Scientist: The target is a universal stress protein, or possibly one domain of it: MPIPHSTVLVALDHSENALEAARQAAALAQAMGTGLVLLHVFEGHPEELLELEQMPERFEGVVHLSDEEIAKAAERGSRKLFARIRQALPDFAGPVEEVWLTGQPADALLAYCRAHPDSLLVVGRRGQSRLRSLLLGSVSEALVRQADCPVLVISPS

The starting design is a 94-residue minibinder: WLLEVEADRAYSVDVGGATLFVPESHADNSVIPLPFAAIDPDNSVTVRVRDEDPDDDDDDLELHLSARRGDRIVPARVTVPDPDDPPEVTLELR

Backbone model:
Amino acid sequence: MPIPHSTVLVALDHSENALEAARQAAALAQAMGTGLVLLHVFEGHPEELLELEQMPERFEGVVHLSDEEIAKAAERGSRKLFARIRQALPDFAGPVEEVWLTGQPADALLAYCRAHPDSLLVVGRRGQSRLRSLLLGSVSEALVRQADCPVLVISPS
Amino acid sequence: WLLEVEADRAYSVDVGGATLFVPESHADNSVIPLPFAAIDPDNSVTVRVRDEDPDDDDDDLELHLSARRGDRIVPARVTVPDPDDPPEVTLELR
């Protein structure tokens, strides 16, 4: 008996691999007649803020960003990422949910999958790091080892 | 076409340039749509299967595969006797 109610989840970062993973996830969701969930884990590091073009004002010495400023940067950055991805999926007609999470990427994704056990998680083989073609990135390796849901790993074309 | 898979432990399947990893909790009932890009010009699909939870008892992993489209069913059985040499299985889709 087939599994009729899987939801397709795709984990996104700012790499080109994420765009291909999103395309494959959308094609699978369309073929299965399910919804698509775009997931992004925002870590809040200054490097991540610069990469998202969410630049805090430069501060010298004693000033740091407020929790509200960090949250606004995360929301704006995540919305920008999701918009870019949505532009690459013009043929997907099903429902799309956009979810951003915070914390360590593997931990956040594992917790999300545990809360949604009927889901298929789509990830790229590697994120923003490593060029070694035969190795999984640290996030995808953790997901393959620990996830309680099926994980589809997309190789770069 | 849908690829339906039943197995007794965690496994992975290479198909169409992607790898599906299935944990033991989902191993006995998994469904994968076969995109057109995974189907070869001769109307077949080839998958490579790996045992992802090898036990020390050396029992072979056995998978029951079925490609299904409506009433059309193409069954196959795959035994993975050596985790270091994962077999390929070709299904002829008519």
């Amino acid at each position: 008996m087939p599994i009729p109610h899987s939801t397709v989840l795709v984990a996104l970062d700012h790499s080109e691999n994420a765009l291909e993973a999103a395309r494959q996830a959308a094609a699978l969701a369309q073929a299965m007649g399910t919804g698509l969930v775009l997931l992004h884990v925002f870590e809040g590091h200054p490097e991540e803020l610069l990469e998202l073009e969410q630049m805090p004002e430069r501060f010298e010495g004693v000033v740091h960003l407020s929790d509200e400023e960090i949250a606004k940067a995360a929301e704006r950055g995540s919305r920008k990422l999701f918009a870019r991805i949505r532009q690459a999926l013009p043929d997907f007609a099903g429902p799309v949910e956009e979810v951003w999470l915070t914390g360590q990427p593997a931990d956040a994704l594992l917790a999300y999958c545990r809360a949604h056990p009927d889901s298929l998680l789509v990830v790229g083989r590697r994120g923003q790091s490593r060029l070694r073609s035969l190795l999984l990135g640290s996030v995808s390796e953790a997901l393959v080892r620990q996830a309680d849901c099926p994980v589809l790993v997309i190789s770069p074309s | 076409w849908l690829l339906e898979v039943e197995a007794d432990r965690a496994y992975s399947v290479d198909v169409g340039g992607a790898t599906l990893f299935v944990p033991e909790s989902h191993a006995d009932n998994s469904v994968i749509p076969l995109p057109f890009a995974a189907i070869d010009p001769d109307n077949s699909v080839t998958v490579r299967v790996r045992d992802e939870d090898p036990d020390d008892d050396d029992d072979d992993l056995e998978l029951h595969l079925s490609a299904r489209r409506g009433d059309r069913i193409v069954p196959a059985r795959v035994t993975v006797p050596d985790p270091d040499d994962p077999p390929e299985v070709t299904l002829e889709l008519r």

Where does it sit?

Colleague: Against the target's last strand, a neighboring helix and nearby loops. The binder's third strand pairs with that strand, Thr19 and Phe21 forming backbone hydrogen bonds to target Val153 and Val151. These structures are computed, and every effect on binding is a judgment from a model's assessment of the interface, with nothing measured.

Scientist: What happens with Phe21Leu, Pro23Met and Arg68Tyr in the binder?

Colleague: Predicted binding is sharply reduced. Originally, Phe21 rests on target Val144 and Val153, loop residue Pro23 meets target Asp148 and Cys149, and Arg68 has no stable contact. The mutant cannot be placed reliably. Losing both a broad ring and a rigid proline may unsettle the strand pairing.

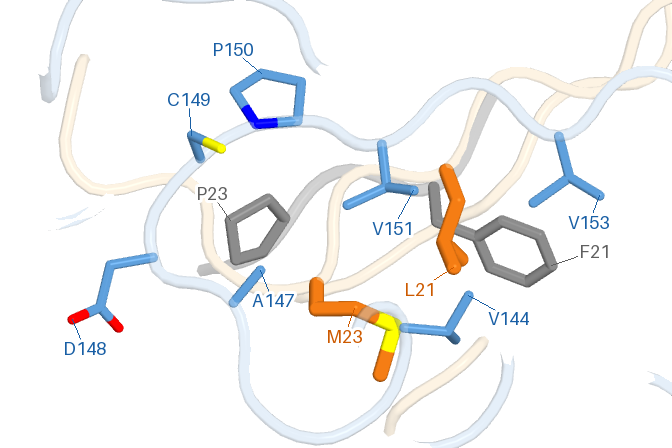
Phe21Leu and Pro23Met overlaid on the earlier pose near target Val144, Cys149 and Val153, with old side chains gray, new ones orange and target residues blue. Only one of the repeated predictions is pictured each time, with dashes for its possible hydrogen bonds; the text follows the consensus of the predictions, so the two can differ.

Scientist: And Gly17Val, Leu20Ala and Phe21Asn?

Colleague: This mutant underperforms badly in silico. Loop residue Gly17 only grazed target Ser155, but Leu20 covered target Leu152. No dependable pose emerges, plausibly because small alanine and polar asparagine strip hydrophobic surface from the pairing strand.

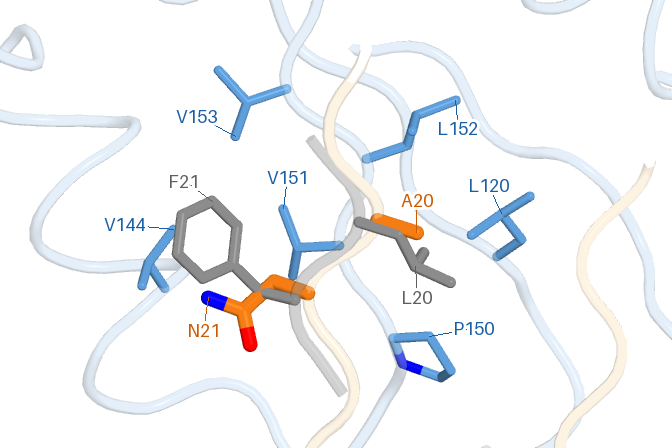
Phe21Asn and Leu20Ala overlaid on the earlier pose near target Val144, Leu152 and Val153.

Scientist: What about Phe21Tyr, Val31Ala and Ser66Arg?

Colleague: Together they are predicted to improve binding, and this becomes the current lead. Tyrosine keeps the aromatic ring, both valine contacts and the backbone bond. On the fourth strand, Ala31 brushes target Pro4 and His5, where valine had no lasting contact. Position 66 stays off the interface. These modest differences don't reveal which change matters.

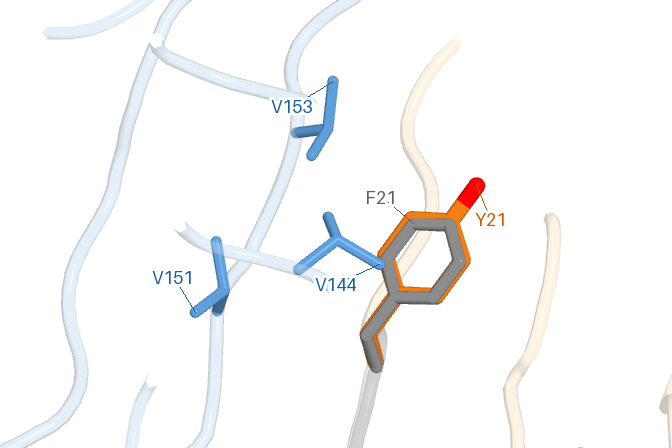
Phe21Tyr beside target Val144, Val151 and Val153.

Scientist: Starting from that lead, Leu2Met, Thr19His and Pro35Leu?

Colleague: Predicted binding is essentially unchanged, so the lead stays. His19 keeps the bond to target Val153, which needs only backbone atoms. Position 2, on the first strand, loses target Ala31, while loop position 35 moves from grazing target Gln24 to resting on Ala27. Binder Tyr21 trades Val153 for Arg145, Glu52 gains a salt bridge to that arginine, and His26 loses its bond to target Asp148. Gains and losses may cancel.

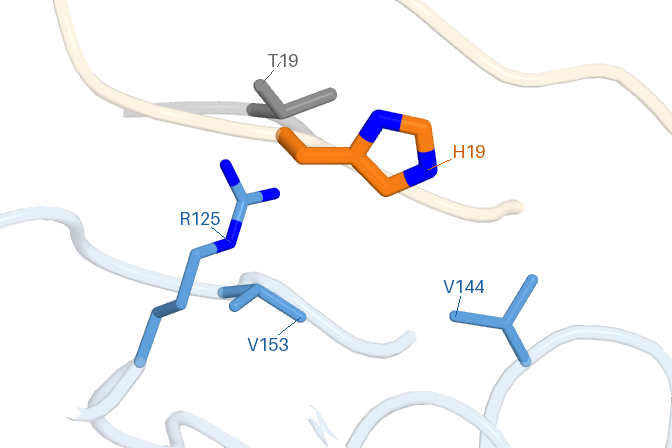
Thr19His near target Arg125, Val144 and Val153.

Scientist: How do Leu2Phe, Ser30His and Ala31Val fare?

Colleague: They perform about as well as the lead in silico and aren't kept. Phe2 exchanges target Ala31 for Met1. On the fourth strand, His30 newly hydrogen-bonds to target His5 and touches Pro150, while Val31 sits more fully against Pro4. Extra contacts don't guarantee a predicted gain.

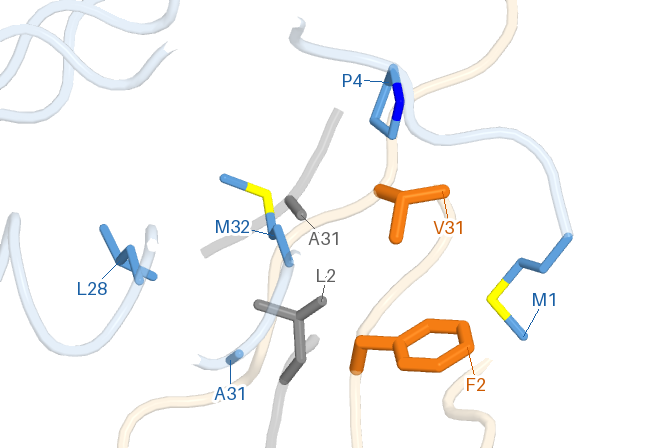
Leu2Phe and Ala31Val near target Met1, Pro4 and Ala31.

Scientist: And Leu2Ile, Pro23Ala and Pro35Gln?

Colleague: These are predicted to impair binding. Ile2 retains target Ala31, and Gln35 reaches Ala27 and Leu28. But where Pro23 lay against target Asp148, Cys149 and Pro150, alanine merely skims Ala147. The binder shifts, and its His26 now leans on Asp148 and Cys149. Proline's ring may have braced this loop.

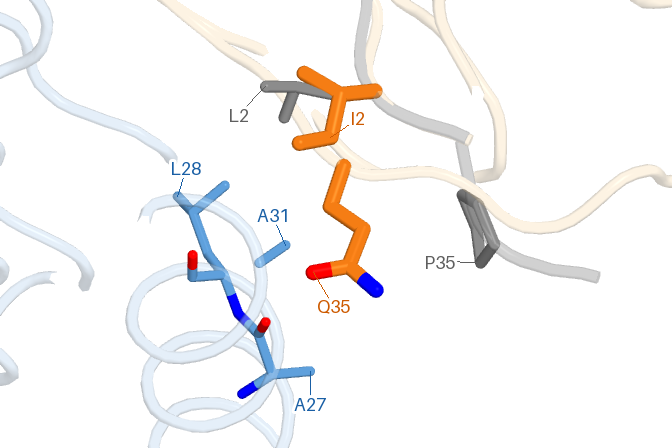
Pro35Gln and Leu2Ile near target Ala27, Leu28 and Ala31, with the old binder overlaid on the new pose.

Scientist: What of Thr19Ala, Tyr21Ile and Ser30Lys?

Colleague: The mutant underperforms the lead in silico. Both strand-pairing bonds survive, Lys30 finds no partner, and binder His26 gains target Cys149. Ile21 touches target Val144 but loses Val153, suggesting that a short, branched side chain covers this patch less well than a ring.

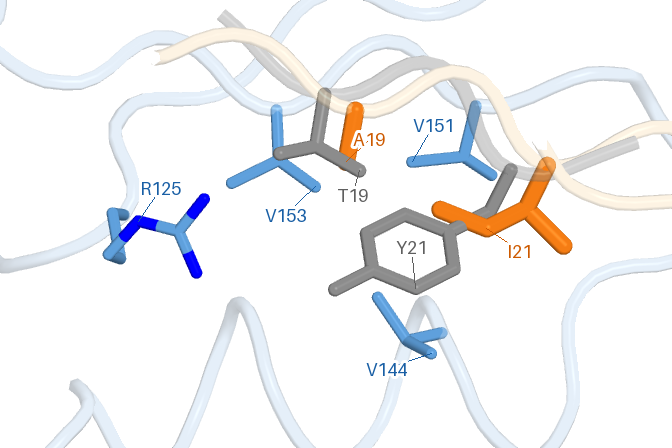
Tyr21Ile and Thr19Ala near target Val144, Val151 and Val153.

Scientist: Suppose we take Tyr21Leu, Pro23Gln and Arg66Lys?

Colleague: Predicted binding is greatly reduced. Tyr21's hold on the target valines and Pro23's on the adjoining loop give way to no reliable pose at all. Arg66 had no contact to lose. This echoes the first mutant, though replacing 21 and 23 together again leaves their shares unresolved.

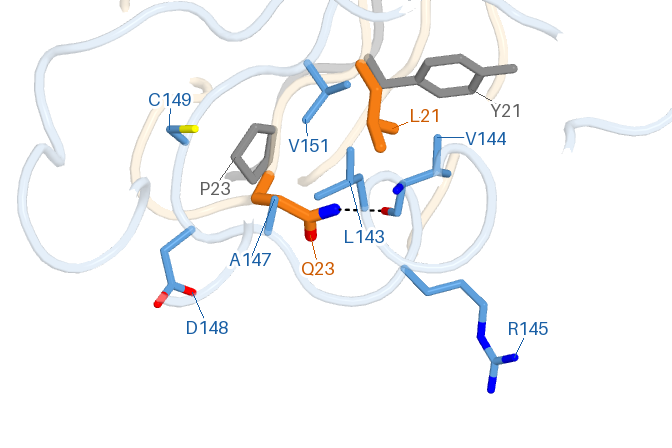
Tyr21Leu and Pro23Gln near target Val144, Asp148 and Cys149.

Scientist: And Tyr21His, Ala31Phe and Ile32Val?

Colleague: That combination is predicted to diminish binding. His21 keeps the backbone bond and target Val144 but loses Val153, so a smaller, more polar ring may be inadequate. Phe31 gives up alanine's light contact with target Pro4 and His5, although Val32 beside it picks up Pro150.

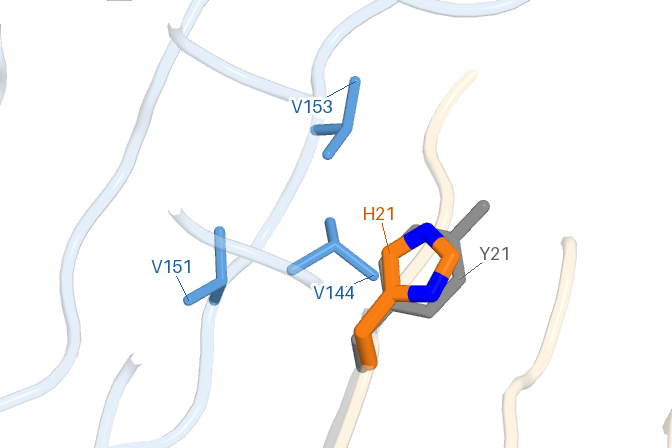
Tyr21His beside target Val144, Val151 and Val153.

Scientist: What do Tyr21Phe, Asn29Gln and Ala31Pro do?

Colleague: They leave predicted binding about level, and the lead stands. Phe21 makes the same contacts as tyrosine, so the hydroxyl looks dispensable. Positions 29 and 31 lose faint contacts with the target's N-terminal loop, while binder Ile32 and Pro35 gain target Leu120 and Ala27, respectively.

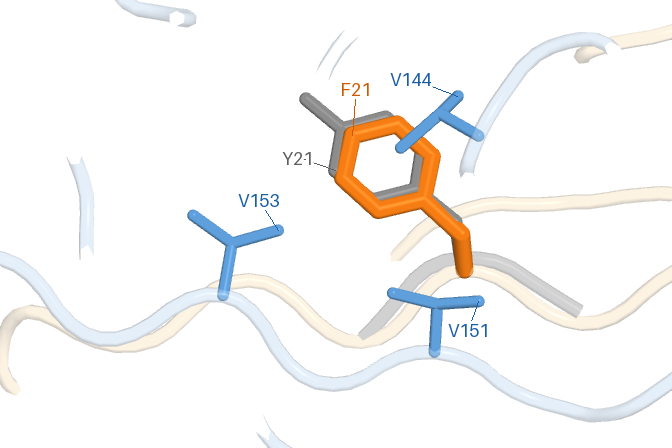
Tyr21Phe beside target Val144, Val151 and Val153.

Scientist: How about Leu2His, Pro33His and Pro35Ala?

Colleague: Predicted binding is reduced. His2 loses target Ala31. On the fourth strand, position 33 exchanges target Leu28 for Met32, while Ala35 takes up Leu28. This face of the target helix is hydrophobic, and polar histidines probably suit it poorly.

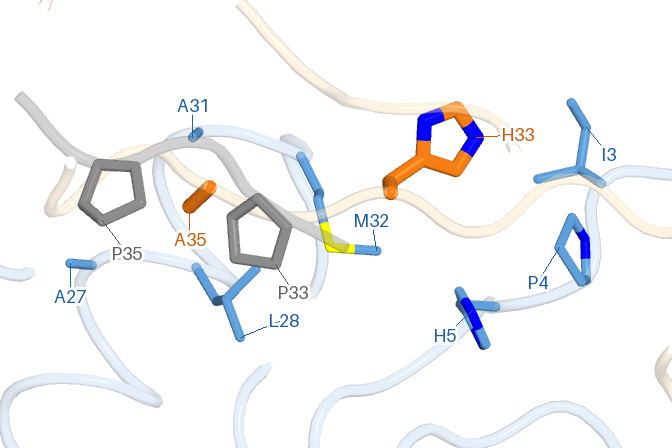
Pro33His and Pro35Ala near target Leu28 and Met32, with the old binder overlaid on the new pose.

Scientist: And Gly17Asn, Asn29Arg and Pro33Trp?

Colleague: This mutant outperforms in silico and becomes the current lead. Asn17 preserves the bonds glycine made with target Ser155, rests against that residue and adds a hydrogen bond to Gln24. In its loop, Arg29 lies against target Pro4, where asparagine only brushed Pro2 and Ile3. Trp33 spreads over target Ala27, Leu28 and Ala31, where proline reached just Leu28. A broad ring suits that helix face, but all three could contribute.

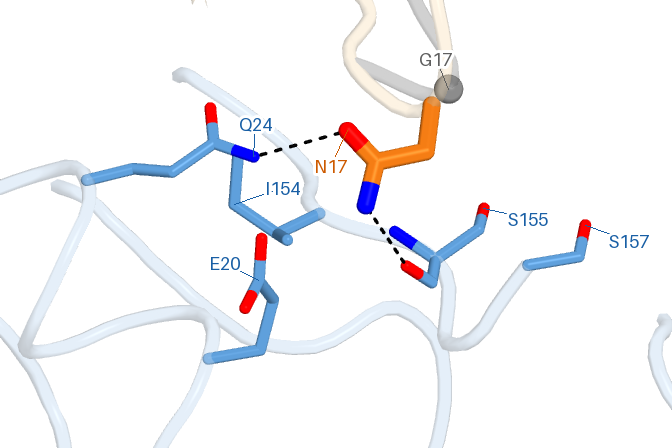
Gly17Asn near target Gln24, Ile154 and Ser155.

Scientist: On that background, Asp14Glu and Glu52Leu?

Colleague: Predicted binding hardly moves, so neither is kept. Position 14, on the second strand, and position 52, in a loop, have no persistent contact before or after. Binder Leu20 gains target Leu120, without evident benefit.

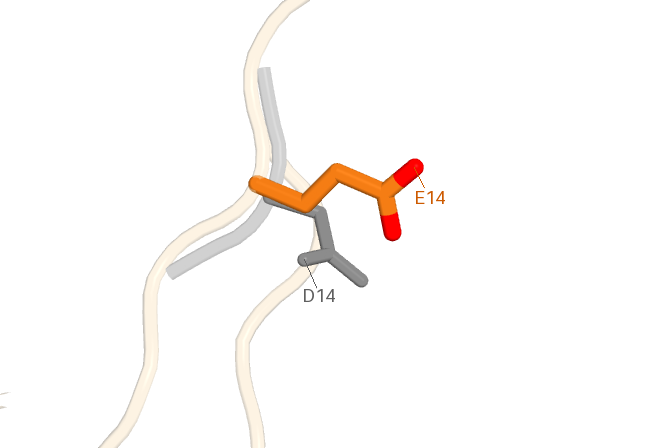
Asp14Glu, with no target residue close enough to show.

Scientist: What about Arg29Glu and Ile32Glu?

Colleague: The pair is predicted to impair binding. Glu29 loses target Pro4. Glu32 leaves target Leu152 for His5 and Pro150, hydrogen-bonding to the histidine. Binder Leu34 takes over Leu152 and Trp33 adds target Met32, but Asn17 loses its bond to Gln24 and Val22 loses Pro150. A charged group likely fits poorly where isoleucine met a leucine.

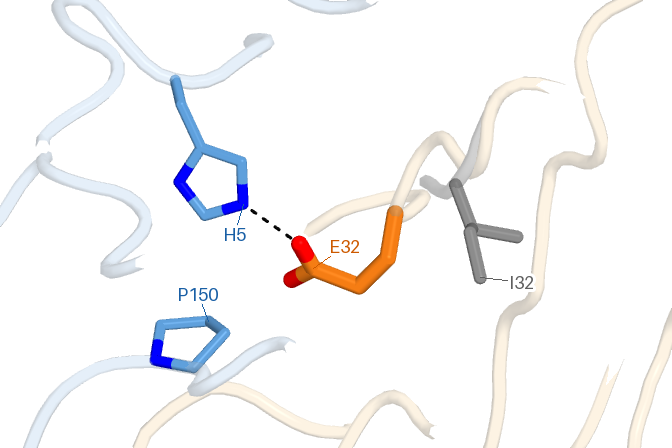
Ile32Glu near target His5 and Pro150, with the old binder overlaid on the new pose.

Scientist: And Glu4Gln, Ala18Lys and Val22Pro?

Colleague: They are predicted to diminish binding severely. Position 4 slips from target Met1 to a glancing contact with Pro2. On the pairing strand, Lys18 presses on target Leu152 and Ile154, which alanine only skimmed, and position 22 loses Pro150. The binder shifts, breaking the bonds from Asn17 to target Gln24 and from His26 to target Pro117. Proline lacks a backbone NH and may distort the strand, while lysine may crowd it.

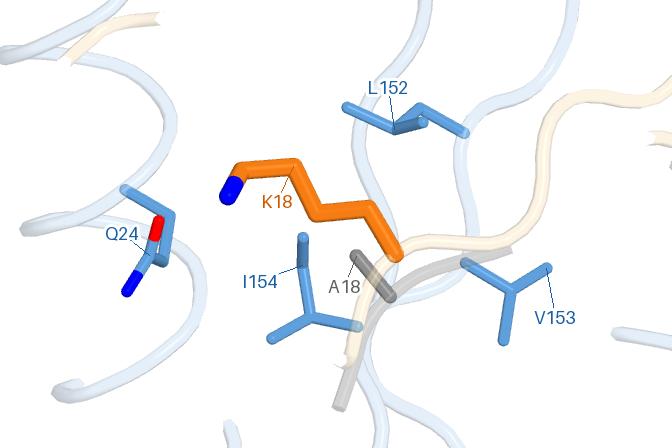
Ala18Lys near target Gln24, Leu152 and Ile154.

Scientist: How do Ile32Met and Ala37Asp compare?

Colleague: Predicted binding is improved, making this the current lead. Binder Met32 lies on target Leu152, as isoleucine did, and loop position 37 has no stable contact either way. Flexible methionine might fit more comfortably, but the contacts don't explain the gain.

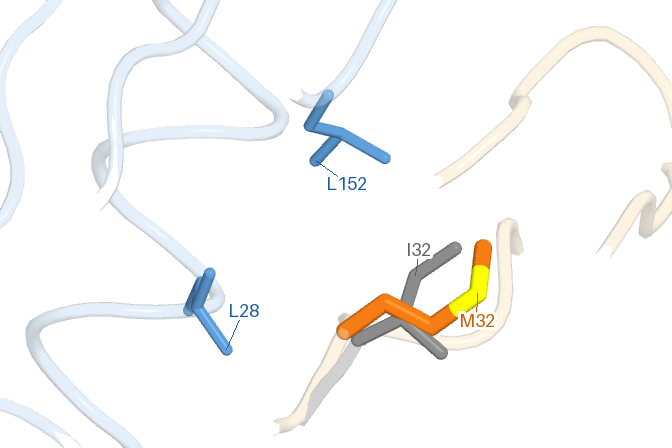
Ile32Met beside target Leu28 and Leu152.

Scientist: And Glu24Asp with Asp85Ser?

Colleague: Predicted binding is virtually unchanged, and the lead stays. Both are binder loop positions that hold no contact with the target before or after.

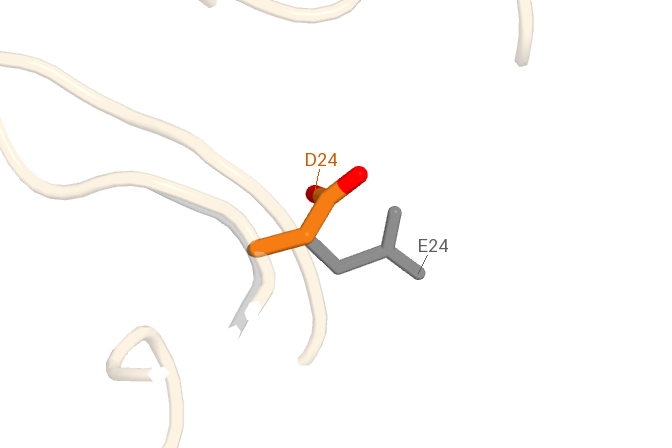
Glu24Asp, with no target residue near enough to show.

Scientist: Which design is best overall?

Colleague: The one carrying Gly17Asn, Phe21Tyr, Asn29Arg, Val31Ala, Ile32Met, Pro33Trp, Ala37Asp and Ser66Arg. It far outperforms the start in silico, with a confidently predicted interface: WLLEVEADRAYSVDVGNATLYVPESHADRSAMWLPFDAIDPDNSVTVRVRDEDPDDDDDDLELHLRARRGDRIVPARVTVPDPDDPPEVTLELR

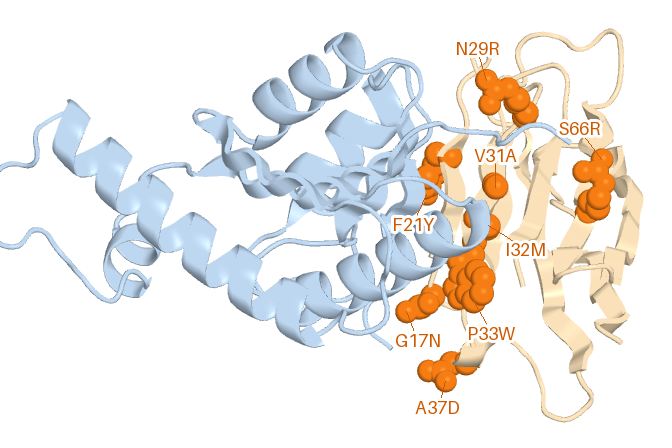
The final complex, with the target pale blue, the binder pale orange and side chains that differ from the start as orange spheres.

Scientist: So what does this target want from a binder?

Colleague: The predictions favor a strand paired with target Val151 and Val153, carrying tyrosine or phenylalanine at binder position 21 to cover Val144 and Val153. They favor hydrophobic side chains at 20 and 32 against target Leu152, and tryptophan at 33 across Ala27, Leu28 and Ala31. Binder Val22, Pro23 and His26 hold the target's loop around Pro150. At the edges, Asn17 supplies hydrogen bonds and Arg29 a long side chain against target Pro4.

Mutants fare worse in silico when they carry aliphatic or small polar residues at 21, a replacement for Pro23, lysine at 18 with proline at 22, glutamates at 29 and 32, or histidines at 2 and 33. Since the changes came in groups, each individual preference remains an inference.